The binder covers a mostly helical patch of a YdhG-like domain-containing protein from Chitinophagaceae. One helix offers small side chains and runs into a proline-rich loop, while another presents a mix of acidic, basic and uncharged groups.

Target sequence: MRGRVKSLHVKTIDEYIAAFPEPMQRVLSQIRETIHATAPPGVREAIRYSMPTFIFYGNLVHFAAFKHHIGFYPAPVGVEEFREELSGYRTGKGSVQFPLDEPMPLDLIARIVQYRVEQNRRNPTGNPPWYKPGIT

Starting binder, a nanobody: QVQLQESGGGLVQAGGSLRLSCAASGSISSILRTGWYRQAPGKQRELLASISYYGLADYADSVKDRFTISRDNAKNTVYLQINSLKPEDTAVYYCNSKVLGRSRTIGDYWGQGTQVTVSS

In silico complex, binder last:
């Protein structure tokens, strides 16, 4: 994996996070908590593409730890609403890098997650969540 | 610290309406999502509706045609309009908020609840 820490048996986000030193575990947990706090009830966790993955009507977002940054996918590259907020980060085709030597932009992550939730509701690529509001 | 306070409950006749409020105060950077729950005696607490900071709402199937969630971010307040009330809606109604604090931590907060009683 291109600079990522690899675990041959990682099947859950818990296991993924546990594979890192404590400073990285805190960063990864902040991102995970922010996604859960932003997404509707019924969002699910998975490992896909060897990355922490969130699922709501299909793949919602992914993130991964690199030596010097967090990779976050998909990023709304080319979306006017996000142009200024993304301009301070390195981006690729649908990806953004959040440097580890800066505070994690949890508000931006939340906005990206919300945007992705709206996209997936309009154009689902997977099944509806098995969890429904009103069932805990 | 963040505190949530529900209000707007009470006694109402079947077919009536109430508007519940959940006001948040304290050290808040942003309220990421707020949900309204209810719990009748002897039953599990159930999620009725939730709303994101940006206004996207979700509803339980059992209430989606009768309940409306809305927000006023300037007042840090979320509302639940509950219409066409039935005796089965009798419960304590709670709000829950996921809050990004000014310390960059995420907290999960609950109000004390407001009683809704629907008479036939």
């Amino acid at each position: 994996m291109r600079g990522r820490v690899k675990s041959l048996h990682v099947k859950t986000i818990d296991e993924y996070i546990a594979a890192f030193p404590e400073p990285m575990q805190r960063v990864l947990s902040q991102i995970r908590e922010t996604i859960h706090a932003t997404a509707p009830p019924g969002v699910r966790e998975a490992i896909r593409y060897s990355m922490p993955t969130f699922i709501f009507y299909g793949n919602l977002v992914h993130f991964a730890a690199f030596k010097h940054h967090i990779g976050f996918y998909p990023a709304p590259v080319g979306v006017e609403e996000f142009r200024e907020e993304l301009s301070g980060y390195r981006t690729g085709k649908g990806s953004v890098q959040f440097p580890l030597d800066e505070p994690m932009p949890l508000d931006l992550i939340a906005r990206i997650v919300q945007y992705r939730v709206e996209q997936n509701r309009r154009n689902p690529t997977g099944n509806p969540p098995w969890y429904k509001p009103g069932i805990t | 610290q963040v505190q949530l306070q529900e209000s707007g409950g009470g006694l109402v006749q079947a077919g009536g309406s109430l508007r519940l409020s959940c006001a948040a105060s304290g050290s808040i950077s942003s309220i990421l999502r707020t949900g309204w729950y209810r719990q009748a005696p002897g039953k599990q607490r159930e999620l009725l509706a939730s709303i994101s900071y940006y206004g996207l709402a979700d509803y339980a199937d059992s209430v989606k045609d009768r309940f409306t969630i809305s927000r006023d971010n300037a007042k840090n307040t979320v509302y639940l309009q509950i219409n066409s009330l039935k005796p089965e809606d009798t419960a304590v109604y709670y709000c829950n908020s996921k809050v990004l604090g000014r310390s960059r931590t995420i907290g999960d907060y609950w109000g004390q609840g407001t009683q809704v009683t629907v008479s036939s």

Residues are numbered sequentially along each chain, without an antibody scheme, and every mutation is in the binder. All structures and mutation effects come from computational prediction, not measurement.

## Step 1: Position 59

What does changing Tyr59 to Ser in CDR2 do to the starting design?

Result: Predicted affinity is about the same, and the starting design remains the running best. Neither side chain makes a lasting contact with the target, which may explain the indifference.

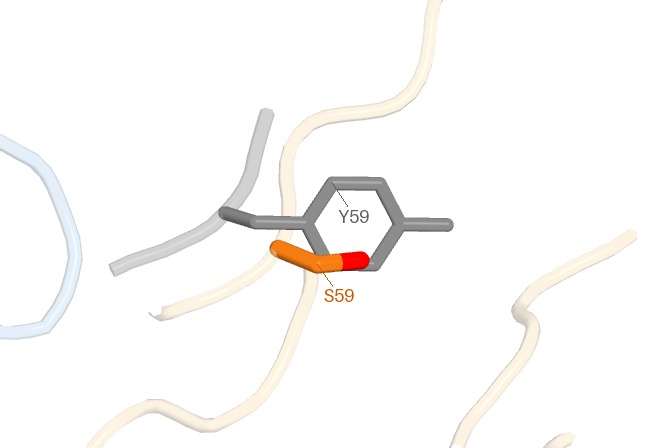
Tyr59 to Ser, with the old side chain gray and the new one orange; target residues, blue in other close-ups, are too distant to appear. Only one of the repeated predictions is pictured each time, with dashes for its possible hydrogen bonds; the text goes by what most predictions agree on, which may be fewer bonds.

## Step 2: Position 100

How does CDR3 respond to Leu100 to Val?

Result: The variant is predicted to bind more weakly, so leucine stays. Leu100 rests against the target's Leu106 and Asp107, whereas the valine variant cannot be placed reliably. The shorter side chain may fail to reach that surface.

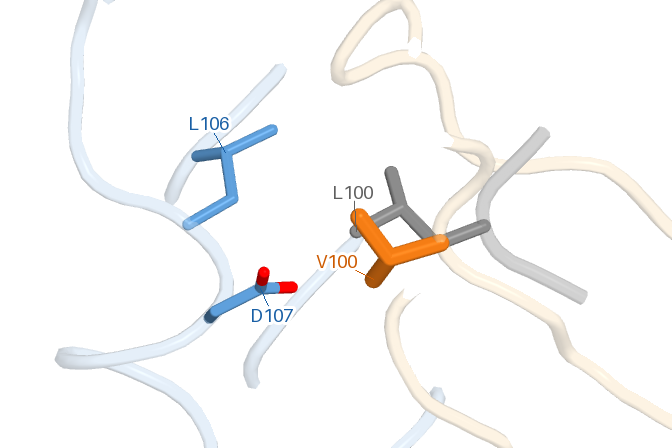
Leu100 to Val, beside target Leu106 and Asp107.

## Step 3: Positions 29 and 54

What follows from pairing Ser29 to Arg in CDR1 with Tyr54 to Lys in CDR2?

Result: Predicted affinity is much higher, making this the running best. Ser29 only grazes target Asp107, while Arg29 lies against it and forms a salt bridge. Tyr54 leans on target Arg111 and Gln114; Lys54 keeps the Gln114 contact and forms salt bridges with target Glu81 and Glu118. The binder's Tyr53 also settles against target Arg111. Both new charges find acidic partners, but their contributions cannot be separated.

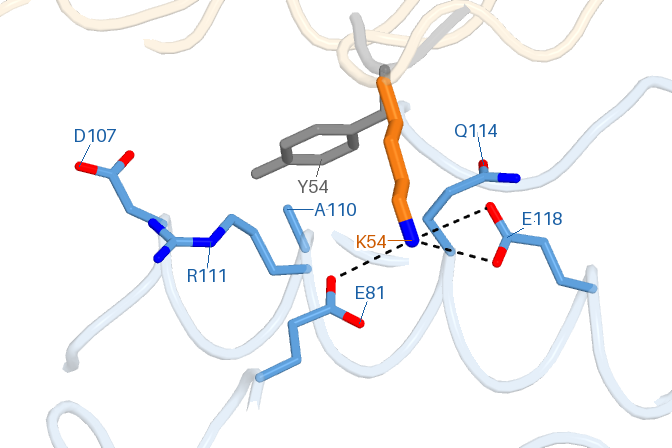
Tyr54 to Lys, with target residues including Glu81, Arg111, Gln114 and Glu118.

## Step 4: Position 29

Does the kind of positive group matter when we change Arg29 to Lys?

Result: The prediction is essentially level, and Arg29 is retained. Lysine makes the same contact and salt bridge with target Asp107, suggesting that either long, basic side chain serves.

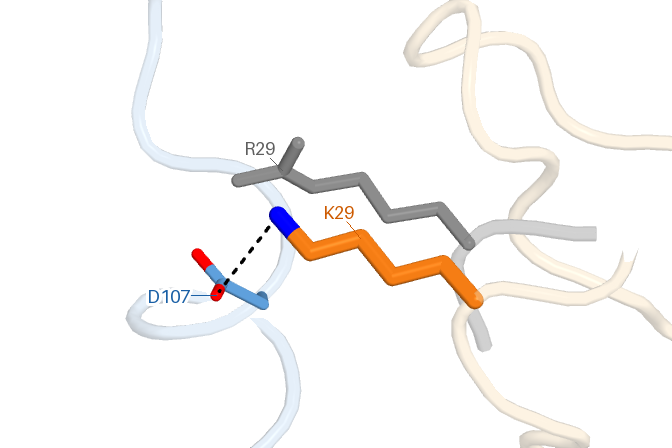
Arg29 to Lys, beside target Asp107.

## Step 5: Positions 52 and 106

What is the effect of Ser52 to Thr in CDR2 together with Ile106 to Pro in CDR3?

Result: The pair comes out far behind in the prediction and is dropped. In the running best, Ser52 brushes target Gln114 and Ile106 sits against target Glu33 and Thr34. The variant has no dependable placement. Proline could distort CDR3 or threonine could crowd its neighbors, but neither is tested alone.

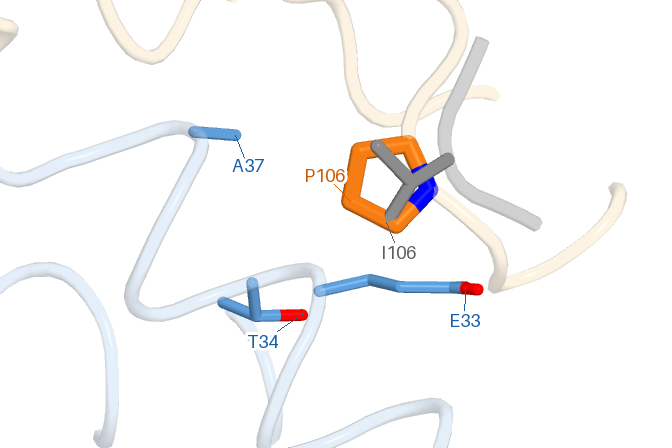
Ile106 to Pro, near target Glu33, Thr34 and Ala37.

## Step 6: Position 58

How does an aromatic ring fare in CDR2, with Asp58 to Tyr?

Result: Predicted affinity is lower, so Asp58 stays. Aspartate forms a salt bridge with target Arg121, while tyrosine lies against that arginine and target Pro40. The added packing apparently does not repay the lost charge pairing.

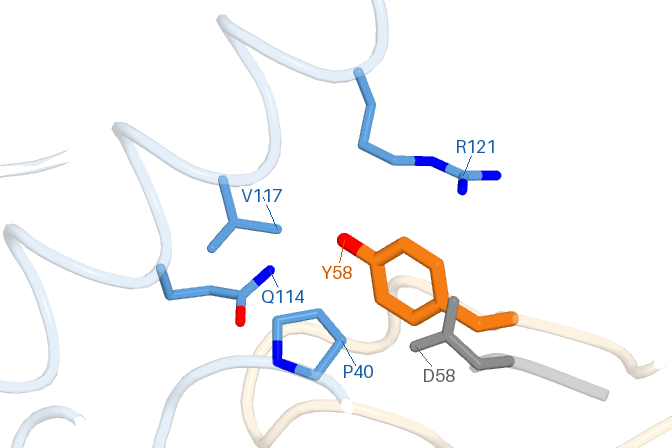
Asp58 to Tyr, with target Pro40, Gln114, Val117 and Arg121.

## Step 7: Positions 32 and 58

What happens with Leu32 to Ile in CDR1 plus Asp58 to Pro?

Result: This design is predicted to bind much more weakly and is set aside. Leu32 normally touches target Ala37 and Asp58 pairs with target Arg121, but the variant's position on the target is uncertain. Losing the salt bridge would fit step 6, though proline's rigid backbone or isoleucine's different branching may contribute.

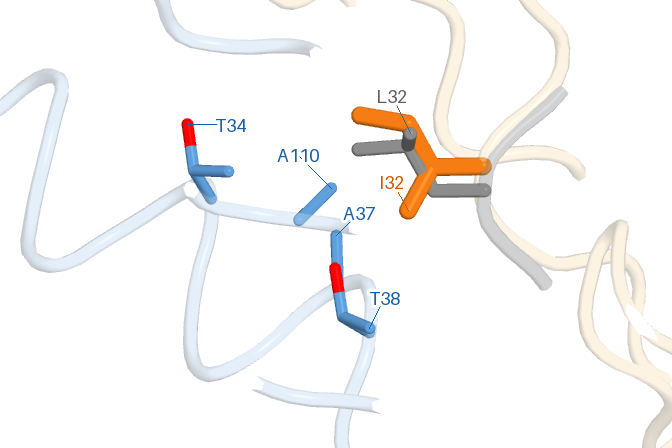
Leu32 to Ile, near target Thr34, Ala37, Thr38 and Ala110.

## Step 8: Position 106

What does a larger side chain do, as in Ile106 to Tyr?

Result: Predicted affinity falls sharply, and isoleucine is kept. Its fit against target Glu33 and Thr34 gives way to a complex too uncertain to read. The ring may be too bulky for this spot on the helix.

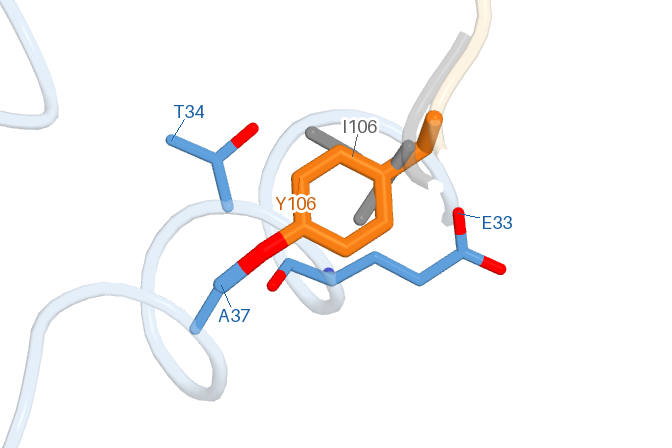
Ile106 to Tyr, near target Glu33, Thr34 and Ala37.

## Step 9: Position 53

Does removing a hydroxyl from CDR2, through Tyr53 to Phe, change anything?

Result: The variant is predicted to bind more tightly and becomes the running best. Tyrosine contacts target Arg111 and Gln114; phenylalanine keeps both and also reaches target Thr38 and Ala110. A less polar ring probably suits the methyl groups of these small residues.

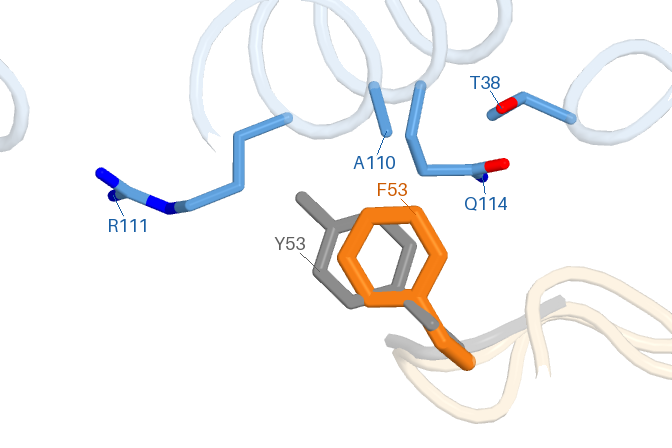
Tyr53 to Phe, among target Thr38, Ala110, Arg111 and Gln114.

## Step 10: Positions 30 and 104

How do Ser30 to Asp in CDR1 and Arg104 to Pro in CDR3 fare together?

Result: They come out behind in the prediction, and neither is kept. Ser30 has no consistent partner, while Asp30 brings a negative charge to the edge of target Asp107. Arg104 hydrogen bonds to the backbone of target Met104 and, through its own backbone, to target Gln30. Pro104 loses both bonds and only skims target Gln30 and Leu106. Repulsion, lost bonds or both could be responsible.

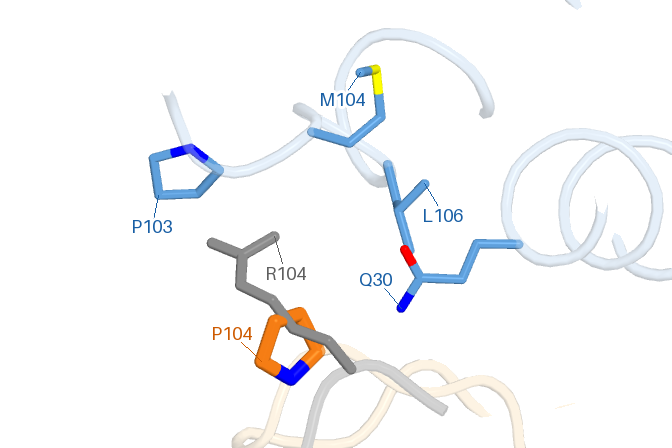
Arg104 to Pro, with target Gln30, Pro103, Met104 and Leu106.

## Step 11: Positions 33 and 52

What comes of Arg33 to Leu in CDR1 combined with Ser52 to Ala?

Result: Predicted binding is far weaker, leaving the running best unchanged. Arg33 hydrogen bonds to the backbone of target Thr38 and Ala39 and lies along Ala39 and Pro40, while Ser52 lightly touches target Gln114. The variant finds no convincing placement. Leucine's side chain cannot make those bonds, a plausible cause, though the alanine may also matter.

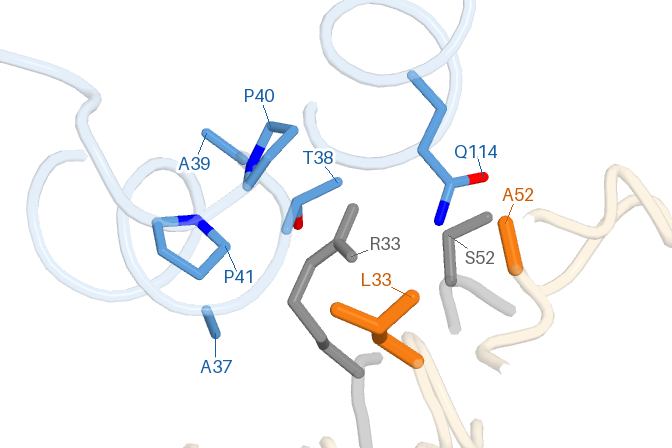
Arg33 to Leu and Ser52 to Ala, with target Ala37 through Pro41 and Gln114.

## Step 12: Positions 58 and 106

What if Asp58 to Glu accompanies Ile106 to Asn?

Result: Predicted affinity is much lower, and both mutations are discarded. No trustworthy arrangement shows what becomes of Asp58's salt bridge to target Arg121 or Ile106's contact with target Glu33 and Thr34. Glutamate keeps the charge but adds length, and asparagine makes a nonpolar position polar; either might spoil the fit.

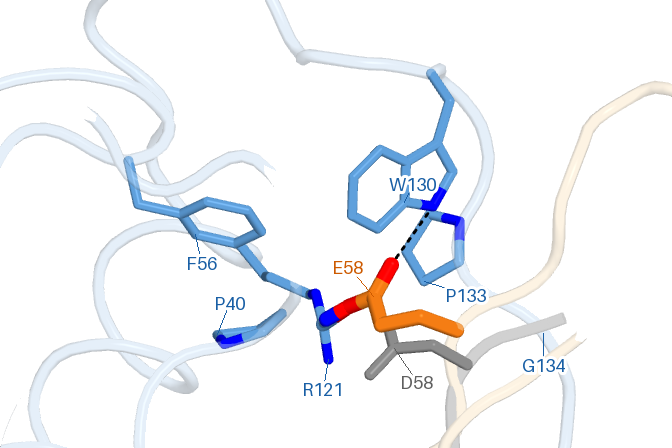
Asp58 to Glu, with target residues including Pro40, Arg121 and Trp130.

## Step 13: Position 30

How does another positive charge in CDR1, Ser30 to Arg, affect the design?

Result: It comes out ahead in the prediction and is the new running best. Where serine has no regular contact, arginine forms a salt bridge with target Asp107. That attraction seems to outweigh the like charge of nearby target Arg111. Elsewhere, the binder's Ser52 gains a hydrogen bond to target Gln114, although its Phe53 loses touch with target Thr38.

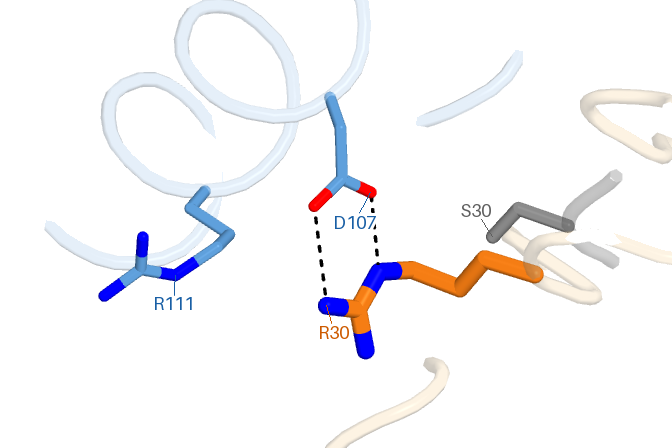
Ser30 to Arg, beside target Asp107 and Arg111.

## Step 14: Position 33

What does Arg33 to Pro do on its own?

Result: The variant is predicted to bind far more weakly, so Arg33 remains. Arginine's hold on the target's Thr38 to Pro40 stretch is replaced by a poorly defined complex. Proline cannot donate the hydrogen bonds and may also bend CDR1. Together with step 11, this suggests that the arginine is an anchor.

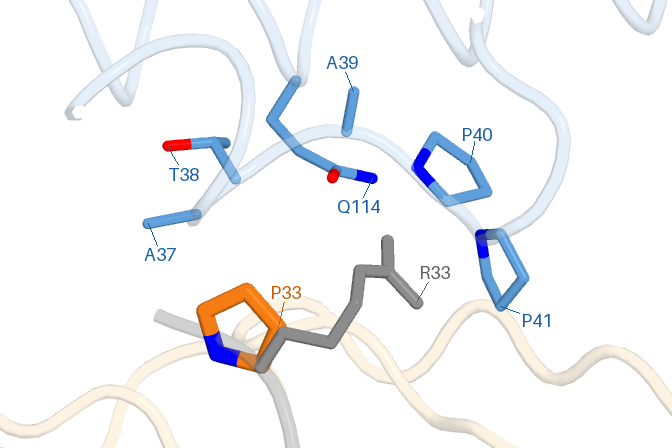
Arg33 to Pro, overlaid on the earlier design's pose, with target Ala37 through Pro41 and Gln114.

## Step 15: Position 56

How does a small polar residue compare in CDR2, with Leu56 to Ser?

Result: Predicted affinity hardly moves, and the running best keeps Leu56. Leucine rests on target Arg121, whereas serine hydrogen bonds to target Glu118. One interaction appears to compensate for the other.

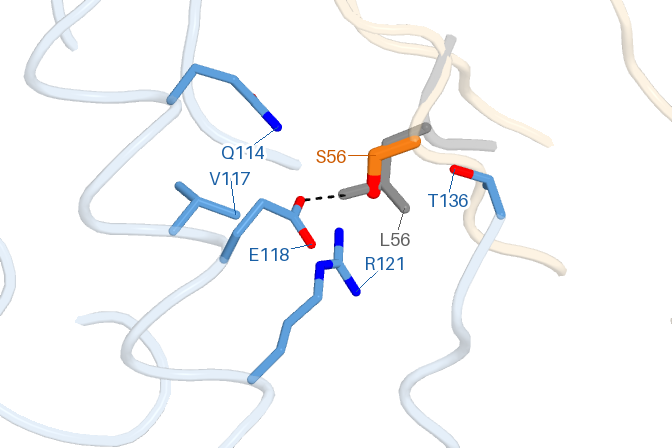
Leu56 to Ser, with target residues including Val117, Glu118 and Arg121.

## Step 16: Positions 54 and 101

What happens when Lys54 to Thr is joined by Gly101 to Thr in CDR3?

Result: Predicted affinity is higher, and the pair enters the running best. Lys54 touches target Gln114 and forms a salt bridge with target Glu118; Thr54 stays against Gln114 and hydrogen bonds to both. Position 101 has no persistent target contact before or after. The new bonds may help, but an effect of Thr101 on loop shape cannot be excluded.

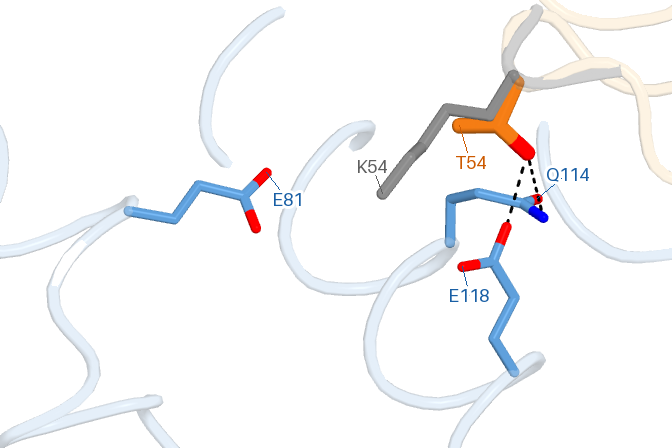
Lys54 to Thr, with target Glu81, Gln114 and Glu118.

## What the target wants

The best design overall comes from step 16 and is predicted to bind much more tightly than the start. It carries Ser29 to Arg, Ser30 to Arg, Tyr53 to Phe, Tyr54 to Thr and Gly101 to Thr.

Final sequence: QVQLQESGGGLVQAGGSLRLSCAASGSIRRILRTGWYRQAPGKQRELLASISFTGLADYADSVKDRFTISRDNAKNTVYLQINSLKPEDTAVYYCNSKVLTRSRTIGDYWGQGTQVTVSS

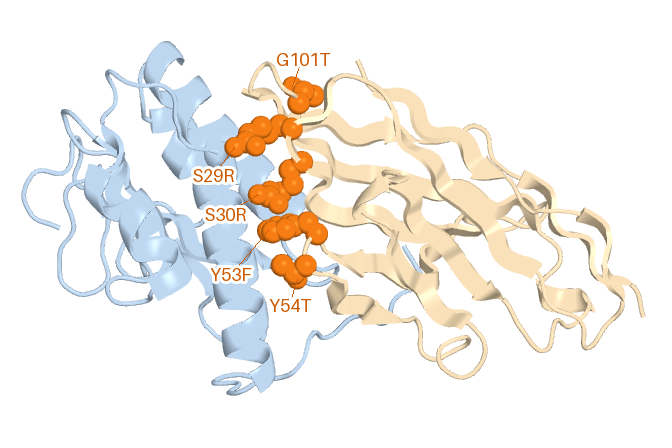
The final complex, with the target pale blue, the binder pale orange and side chains that differ from the start as orange spheres.

The predictions favor basic side chains at binder positions 29 and 30, facing target Asp107. Along the same helix, they favor a nonpolar ring at 53 against target Ala110, Arg111 and Gln114, and aspartate at 58 opposite target Arg121. A hydrogen bond donor at 54 seems to suit target Glu118, though that evidence comes from paired mutations.

The binder's Arg33, bonded to the target backbone, and its aliphatic Leu100 and Ile106 also appear to carry the interface, while positions 56 and 59 tolerate serine. The predictions argue against replacing Arg33, shortening Leu100, or putting tyrosine at 58 or 106. Every variant with a new proline at the interface also comes out behind, although only the one at 33 is tested alone.